The starting design is a 66-residue minibinder set against a transporter from Pseudomonas, possibly just one domain of it.

Target sequence: MKPFALKGLRKTNGLLFGLLLTSFASTALAQVEVKVEDPWVRATVPSQPATGAFMRLTASEDVKLVRVSSPVAAKTELHEMTMKDGVMTMKPLPSLQLPANQPVTLDTHGYHIMLINPKEQIKEGATVPLTLTVVDDAGNETSVKVDAPVRPLASGEDDLPD

Starting binder: YEIMKISSEEHKDLGRKYYKGGTLEEAVQKMVKDSKENPDISMAVWLIFINSFEEIKADLRKEAAQ

A model of the two together, with the target as the first chain:
């Protein structure tokens, strides 16, 4: 049995204290952004009591769409239309979930905005201002302004849904 | 507004009444005219018709093909 000779390990100053990374804490302001794509409103005939507004929405954070307003209509509502067993159901929604970074489509076949009792005929070629209000889980509201072109009443008549 | 439901047959009846092989614009104009003369046409019927006119048209095409 050989005694284990203690080798002098040179205590070099090899203990470099790692850089004290004083990270600049990035205090990015948490701002909800709502991307609005392909906004449009269906034109009306004179005295038509309702029409639709359509768009595709993508929020940067989980939010709920809780209100829509427009100066062109007496009332605006969020609706969901479904078809089940030969029954078409349309119900008002108090809110619509917008999951973070997931497009939500408002179209004629599902979720949509109804403009109720327009104050005047909504004519093809006009632009309808809409204000969307979204709210996050903390209750912070953000207003999103949308300028929606008016398309012909028969828009989508030649297209079949995918 | 409350939950609105319409059966497939009621939906087709709206189409037969207002969408007689004409354009959507003609159907909507007729429905506006009837709404002025008959206040019993509900907003619910109107909202369903406007949001489902493509389905109405498809159903009427199916019937015509039979």
């Amino acid at each position: 049995m050989k005694p284990f000779a203690l080798k002098g390990l040179r205590k070099t100053n090899g203990l470099l204290f790692g850089l004290l990374l004083t990270s600049f804490a990035s205090t990015a302001l948490a701002q909800v952004e709502v991307k609005v794509e392909d906004p449009w409103v269906r034109a009306t005939v004179p005295s038509q009591p309702a029409t639709g507004a359509f768009m595709r929405l993508t929020a940067s954070e989980d939010v709920k769409l809780v209100r829509v307003s427009s100066p062109v209509a007496a009332k605006t509502e969020l609706h969901e239309m479904t078809m089940k067993d030969g029954v078409m159901t349309m119900k008002p929604l108090p809110s619509l979930q917008l999951p973070a970074n997931q497009p939500v489509t408002l179209d004629t076949h599902g979720y949509h905005i109804m403009l109720i009792n327009p104050k005047e005929q909504i004519k093809e070629g006009a632009t309808v201002p809409l204000t969307l209000t979204v709210v996050d889980d903390a209750g912070n509201e953000t207003s999103v302004k949308v300028d929606a072109p008016v398309r012909p009443l028969a828009s989508g008549e030649d297209d079949l849904p995918d | 507004y409350e939950i609105m439901k319409i059966s497939s047959e009621e939906h087709k009846d709206l189409g037969r009444k207002y969408y007689k092989g004409g354009t959507l614009e003609e159907a909507v104009q007729k429905m506006v005219k009837d709404s002025k003369e008959n206040p019993d046409i509900s907003m619910a019927v109107w909202l369903i018709f406007i949001n489902s006119f493509e389905e109405i048209k498809a159903d009427l095409r199916k019937e015509a093909a039979q």

The binder's short strand lies alongside a target strand, with Met4 and Ile6 making backbone hydrogen bonds to target Met90 and Met88. Ser8, in its first helix, extends the pairing to target Gly86. Its second helix rests on the target loops around Val45 and Leu153, while its third lies across target Met81, Met90, His112 and Met114. All structures here are computed, and the binding outcomes are predictions drawn from them, not measurements. Each trial alters the incumbent, the best design so far.

## Trial 1: Ile48Glu

Engineered into the starting design, Ile48Glu is predicted to preserve binding. On the third helix, the isoleucine only grazes target Met88 and Met90. Glutamate rests against target Met81 and Met88, probably using the nonpolar stem of its side chain, while neighbouring contacts come and go. The swap is not kept.

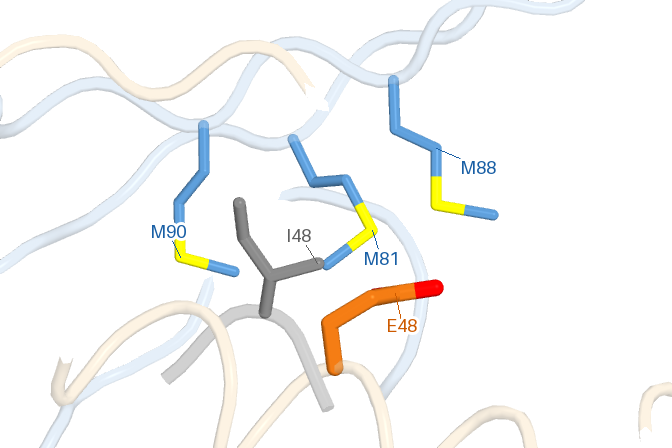
Ile48Glu, with the old side chain in gray, the new one in orange, and target Met81, Met88 and Met90 in blue. Only one of the repeated predictions is pictured each time, with dashes for its possible hydrogen bonds; only those that persist from model to model count as bonds in the text.

## Trial 2: Ile48Val + Phe53Glu + Lys57Arg

Per the model, Ile48Val + Phe53Glu + Lys57Arg probably impairs recognition of the target. All three sit on the third helix, where Phe53 leans on target Arg42 and Lys57 forms a salt bridge with target Glu157. The variant cannot be placed reliably, and no single swap can be blamed. The incumbent stays.

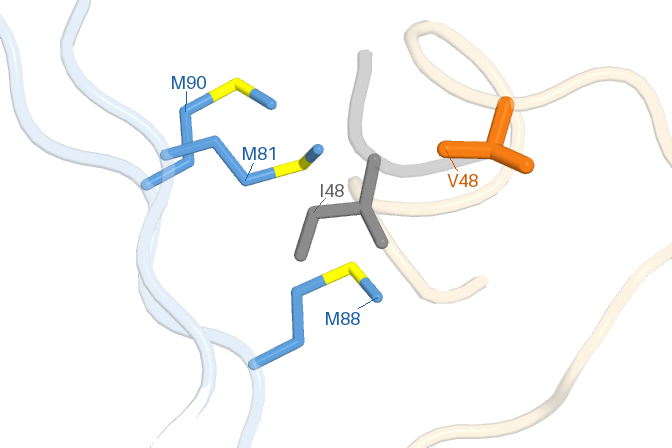
Ile48Val, overlaid on the earlier pose, with target Met81, Met88 and Met90.

## Trial 3: Phe53Gln

With Phe53Gln in place, the binder is predicted to underperform the incumbent. A flexible amide replaces the ring beside target Arg42, and no dependable pose results. Position 53 may need a hydrophobic side chain, so phenylalanine stays.

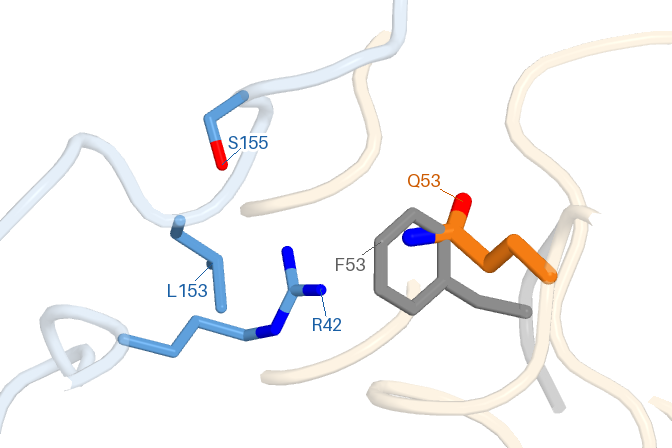
Phe53Gln with target Arg42, Leu153 and Ser155.

## Trial 4: Phe53Trp

For the Phe53Trp variant, predicted affinity falls sharply. Its placement is uncertain, but aromatic character alone is evidently not enough. Phe53 loses its contact with target Arg42 in trial 1 at no overall cost, so its real job may be to fill a snug space within the binder, one that suits neither glutamine nor a larger ring. The swap is dropped.

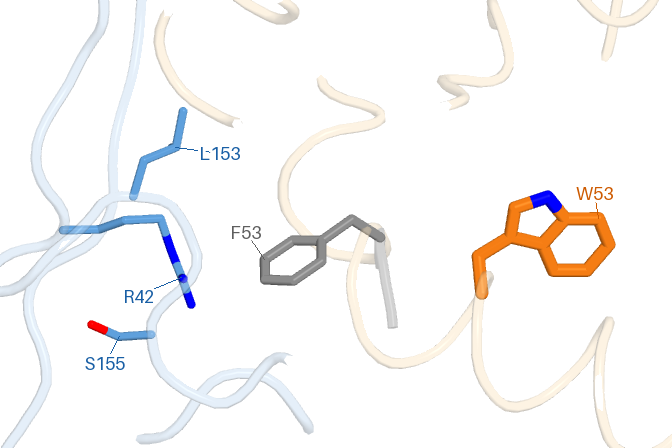
Phe53Trp, superimposed on the earlier pose, with target Arg42, Leu153 and Ser155.

## Trial 5: Val28Ala

Val28Ala has essentially no effect on modelled binding. From the second helix, valine touches target Val45, Gln48 and Leu153, whereas alanine reaches only Val45. New contacts elsewhere, with target Pro49 and Leu160, may offset the loss. The incumbent keeps valine.

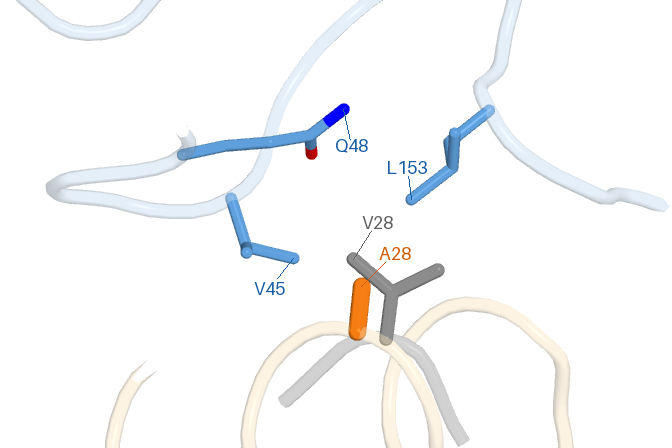
Val28Ala with target Val45, Gln48 and Leu153.

## Trial 6: Ile6Tyr

Here Ile6Tyr is examined, and predicted binding is diminished. Isoleucine both hydrogen-bonds to target Met88 through the backbone and nestles against it, while the variant has no trustworthy pose. A long phenolic side chain may crowd the paired strands. Ile6 stays.

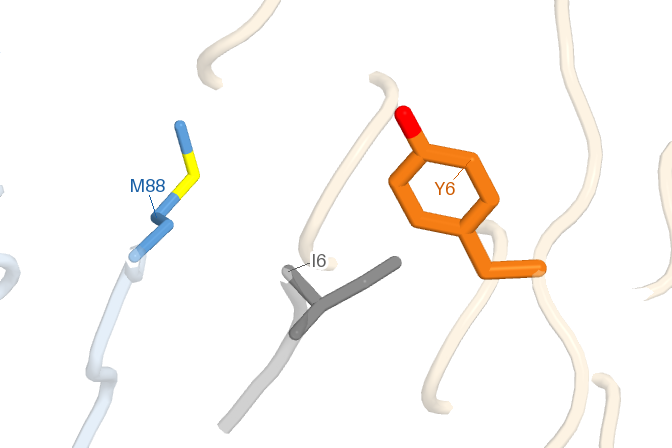
Ile6Tyr, overlaid on the earlier pose, with target Met88.

## Trial 7: Leu47Phe

Built into the incumbent, Leu47Phe tightens predicted binding greatly. Leucine, on the third helix, reaches only target Met114. Phenylalanine keeps that contact and adds target Phe54, Met81, Met90, Thr108 and His112. Flexible methionines mould well around aromatic rings, so the ring probably fills a hollow that leucine leaves partly empty. The gain comes even though binder Asn51 loses its hydrogen bond to target His112. This variant becomes the incumbent.

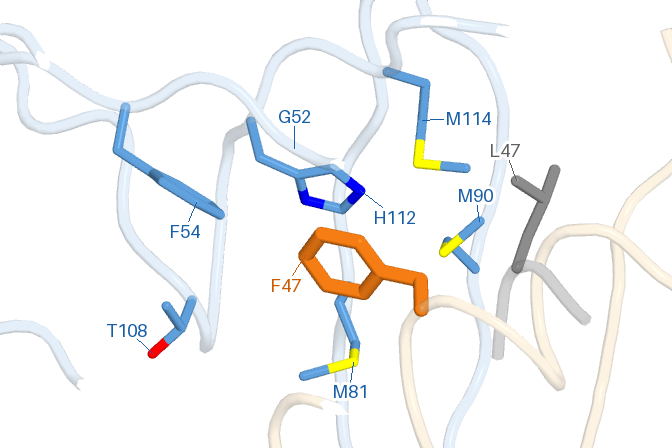
Leu47Phe with target Phe54, Met81, Met90, Thr108, His112 and Met114.

## Trial 8: Ala44Leu

According to the model, Ala44Leu probably leaves recognition intact. A helical turn from Phe47, alanine already touches target Met90, and leucine finds no further partner. Binder Met4 and Ile6 regain packing against the target strand, without evident benefit. The swap is not carried forward.

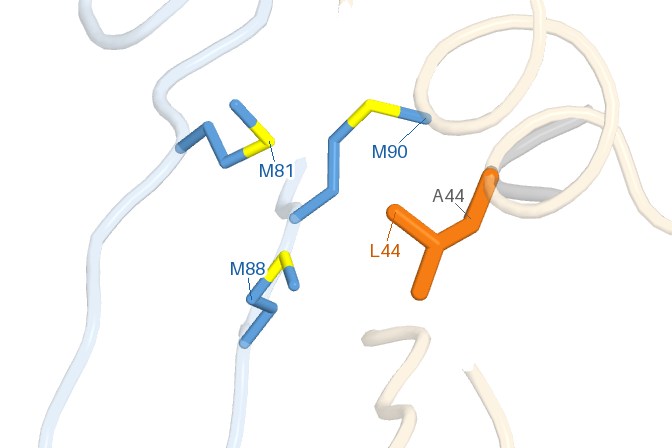
Ala44Leu with target Met81, Met88 and Met90.

## Trial 9: Glu2Ile + Met4Trp + Leu24Phe

Carrying Glu2Ile + Met4Trp + Leu24Phe, the binder is expected to fall far short of the incumbent. Beforehand, Glu2 skims target Met90 and Pro92, Met4 pairs with the Met90 backbone, and Leu24 sits on target Leu153 and Ala154. Added bulk may disturb the strand or the second helix, but with the swaps combined and no credible pose, the cause stays open. None is kept.

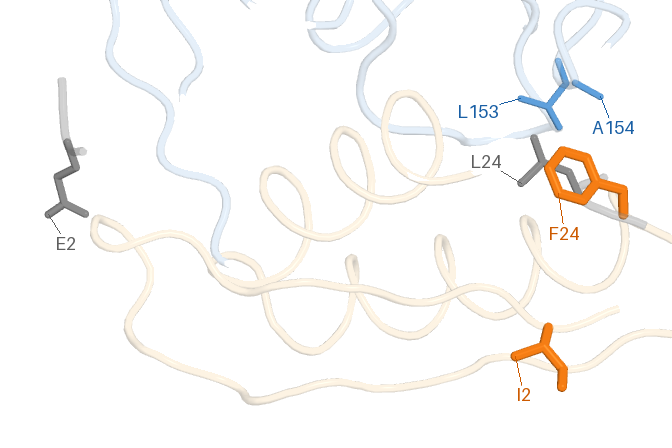
Leu24Phe and Glu2Ile, with target Leu153 and Ala154.

## Trial 10: Ile50Lys

For Ile50Lys, computed affinity drops steeply relative to the incumbent. This third-helix isoleucine lies against target Arg42 and Leu153. The lysine variant cannot be positioned with confidence, but it plausibly gives up hydrophobic packing and brings a positive charge near the arginine. Ile50 stays.

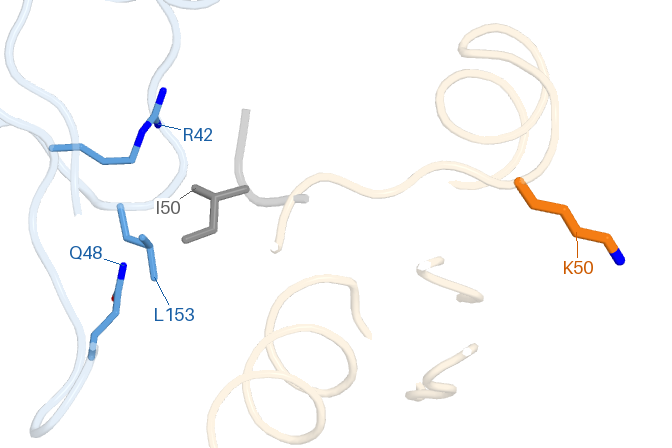
Ile50Lys, superimposed on the earlier pose, with target Arg42, Gln48 and Leu153.

## Trial 11: His11Leu

His11Leu greatly improves predicted binding. On the first helix, both side chains touch target Met88, but nonpolar leucine is probably a better partner for methionine than polar histidine. Elsewhere, binder Ile48 gains target Met90, binder Phe47 trades target Met81 for Gly52, and binder Lys5 leaves target Val87. These shifts alone do not explain so large a gain. The new incumbent carries Leu11 and Phe47.

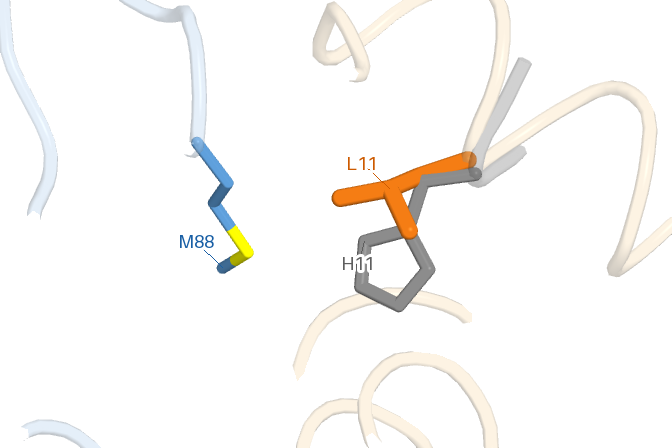
His11Leu with target Met88.

## Trial 12: Trp46Ile + Ser52Tyr + Arg61Glu

Here Trp46Ile + Ser52Tyr + Arg61Glu is tested on the third helix, and modelled binding is enhanced. Where serine hardly reaches target Met88 and His109, tyrosine settles against both and against Met81. Ile46 keeps the tryptophan's contact with target Pro49 but not Gln48, and position 61 has no lasting target contact before or after. Nearby, binder Met43 gains target Met114, and binder Phe47 exchanges target Phe54 for Thr51. The tyrosine's broader coverage is a tempting explanation, but no variant isolates it. All three swaps join the incumbent.

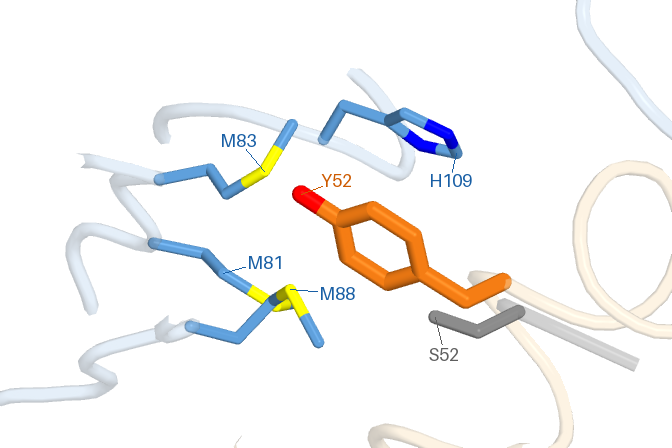
Ser52Tyr with target Met81, Met83, Met88 and His109.

## Trial 13: Tyr1Glu

Introduced into the incumbent, Tyr1Glu is predicted to preserve binding. The terminal tyrosine merely brushes target Glu77 and Pro92. Glutamate puts a like charge near Glu77, yet a mobile, water-exposed chain end can probably absorb the repulsion. The incumbent is unchanged.

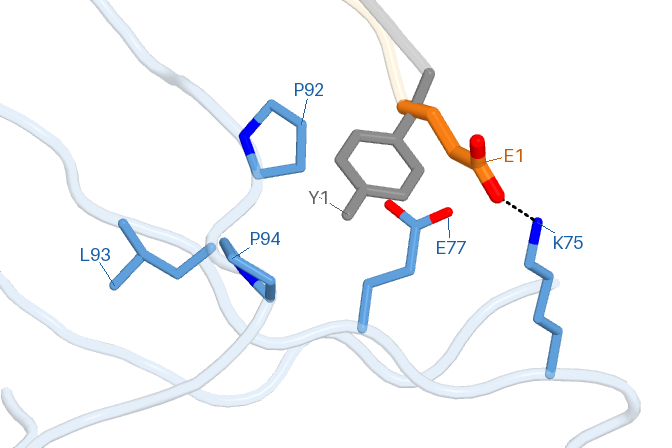
Tyr1Glu with target Lys75, Glu77, Pro92, Leu93 and Pro94.

## Trial 14: Ile3Val

Per the model, Ile3Val probably leaves recognition as it is. In the loop before the binder's strand, either residue rests on target Lys91, so isoleucine's extra carbon seems dispensable. The swap is not adopted.

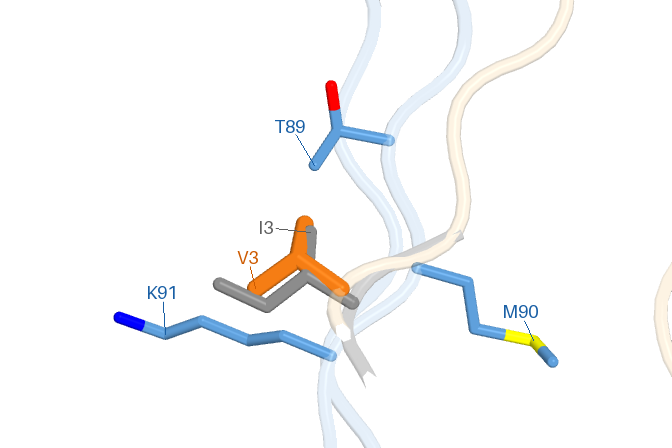
Ile3Val with target Thr89, Met90 and Lys91.

## Trial 15: Tyr1Asp

With Tyr1Asp in place, the binder appears to match the incumbent in predicted binding. The tyrosine's faint touch on target Glu77 and Pro92 gives way to no persistent contact. Together with trial 13, this suggests that position 1 contributes little. Tyr1 remains.

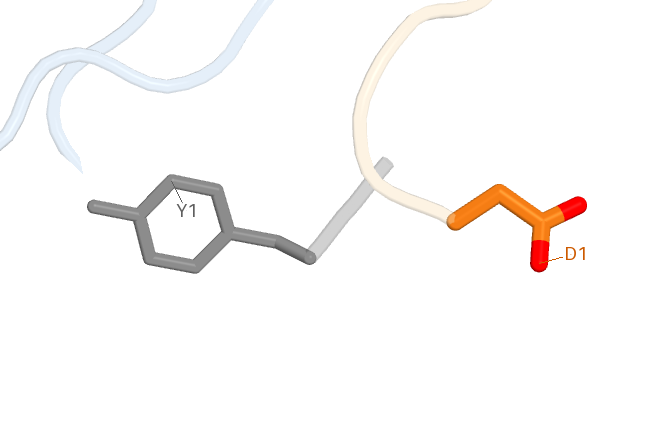
Tyr1Asp, with the old binder overlaid on the new pose and no target residue near enough to draw.

## Trial 16: Phe47Arg

For the Phe47Arg variant, predicted affinity falls. The ring contacts target Thr51, Gly52, Met81, Met90, His112 and Met114. Arginine retains only Met90 and Met114 while adding target Ala50, and binder Asn51 loses a hydrogen bond to target Arg42. A slender, charged side chain probably fills this largely nonpolar hollow less well and is costly to bury. Phe47 stays.

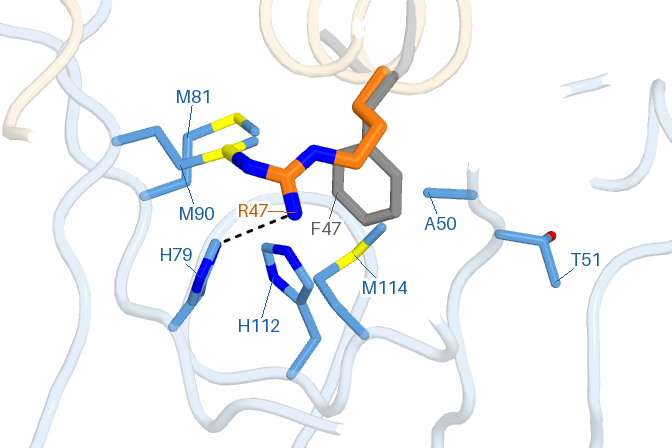
Phe47Arg with target Ala50, Thr51, Met81, Met90, His112 and Met114.

## The design and its target

The best design overall carries His11Leu + Trp46Ile + Leu47Phe + Ser52Tyr + Arg61Glu. Its interface is modelled with confidence, and it is predicted to bind far better than the start.

Final binder: YEIMKISSEELKDLGRKYYKGGTLEEAVQKMVKDSKENPDISMAVIFIFINYFEEIKADLEKEAAQ

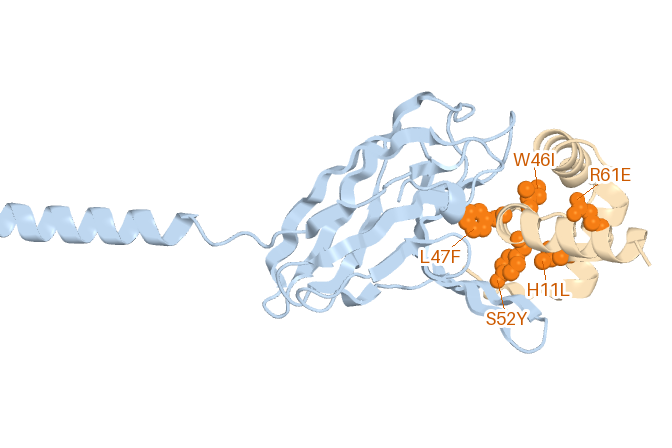
The whole final complex, with the target in pale blue, the binder in pale orange, and side chains that differ from the start as orange spheres.

Above all, the predictions favor nonpolar cover for the target's Met81, Met88, Met90 and Met114. On the binder, that means phenylalanine at 47 over leucine or arginine, and leucine at 11 over histidine. Tyr52 fits the pattern, though it is supported only in company with Ile46 and Glu61.

Around that patch, the favored binder keeps its backbone pairing through Met4, Ile6 and Ser8, and hydrophobic Ile50 against target Arg42 and Leu153. Its Asn51 hydrogen-bonds to target Arg42 and Thr108, and its Glu55 to target His109, although no trial tests either position. Binder positions 1, 3, 28, 44 and 48 tolerate the single swaps tried. The predictions argue against a positive charge at 47 or 50, tyrosine at 6, and a polar or larger replacement for Phe53, even though that residue lies outside the final interface.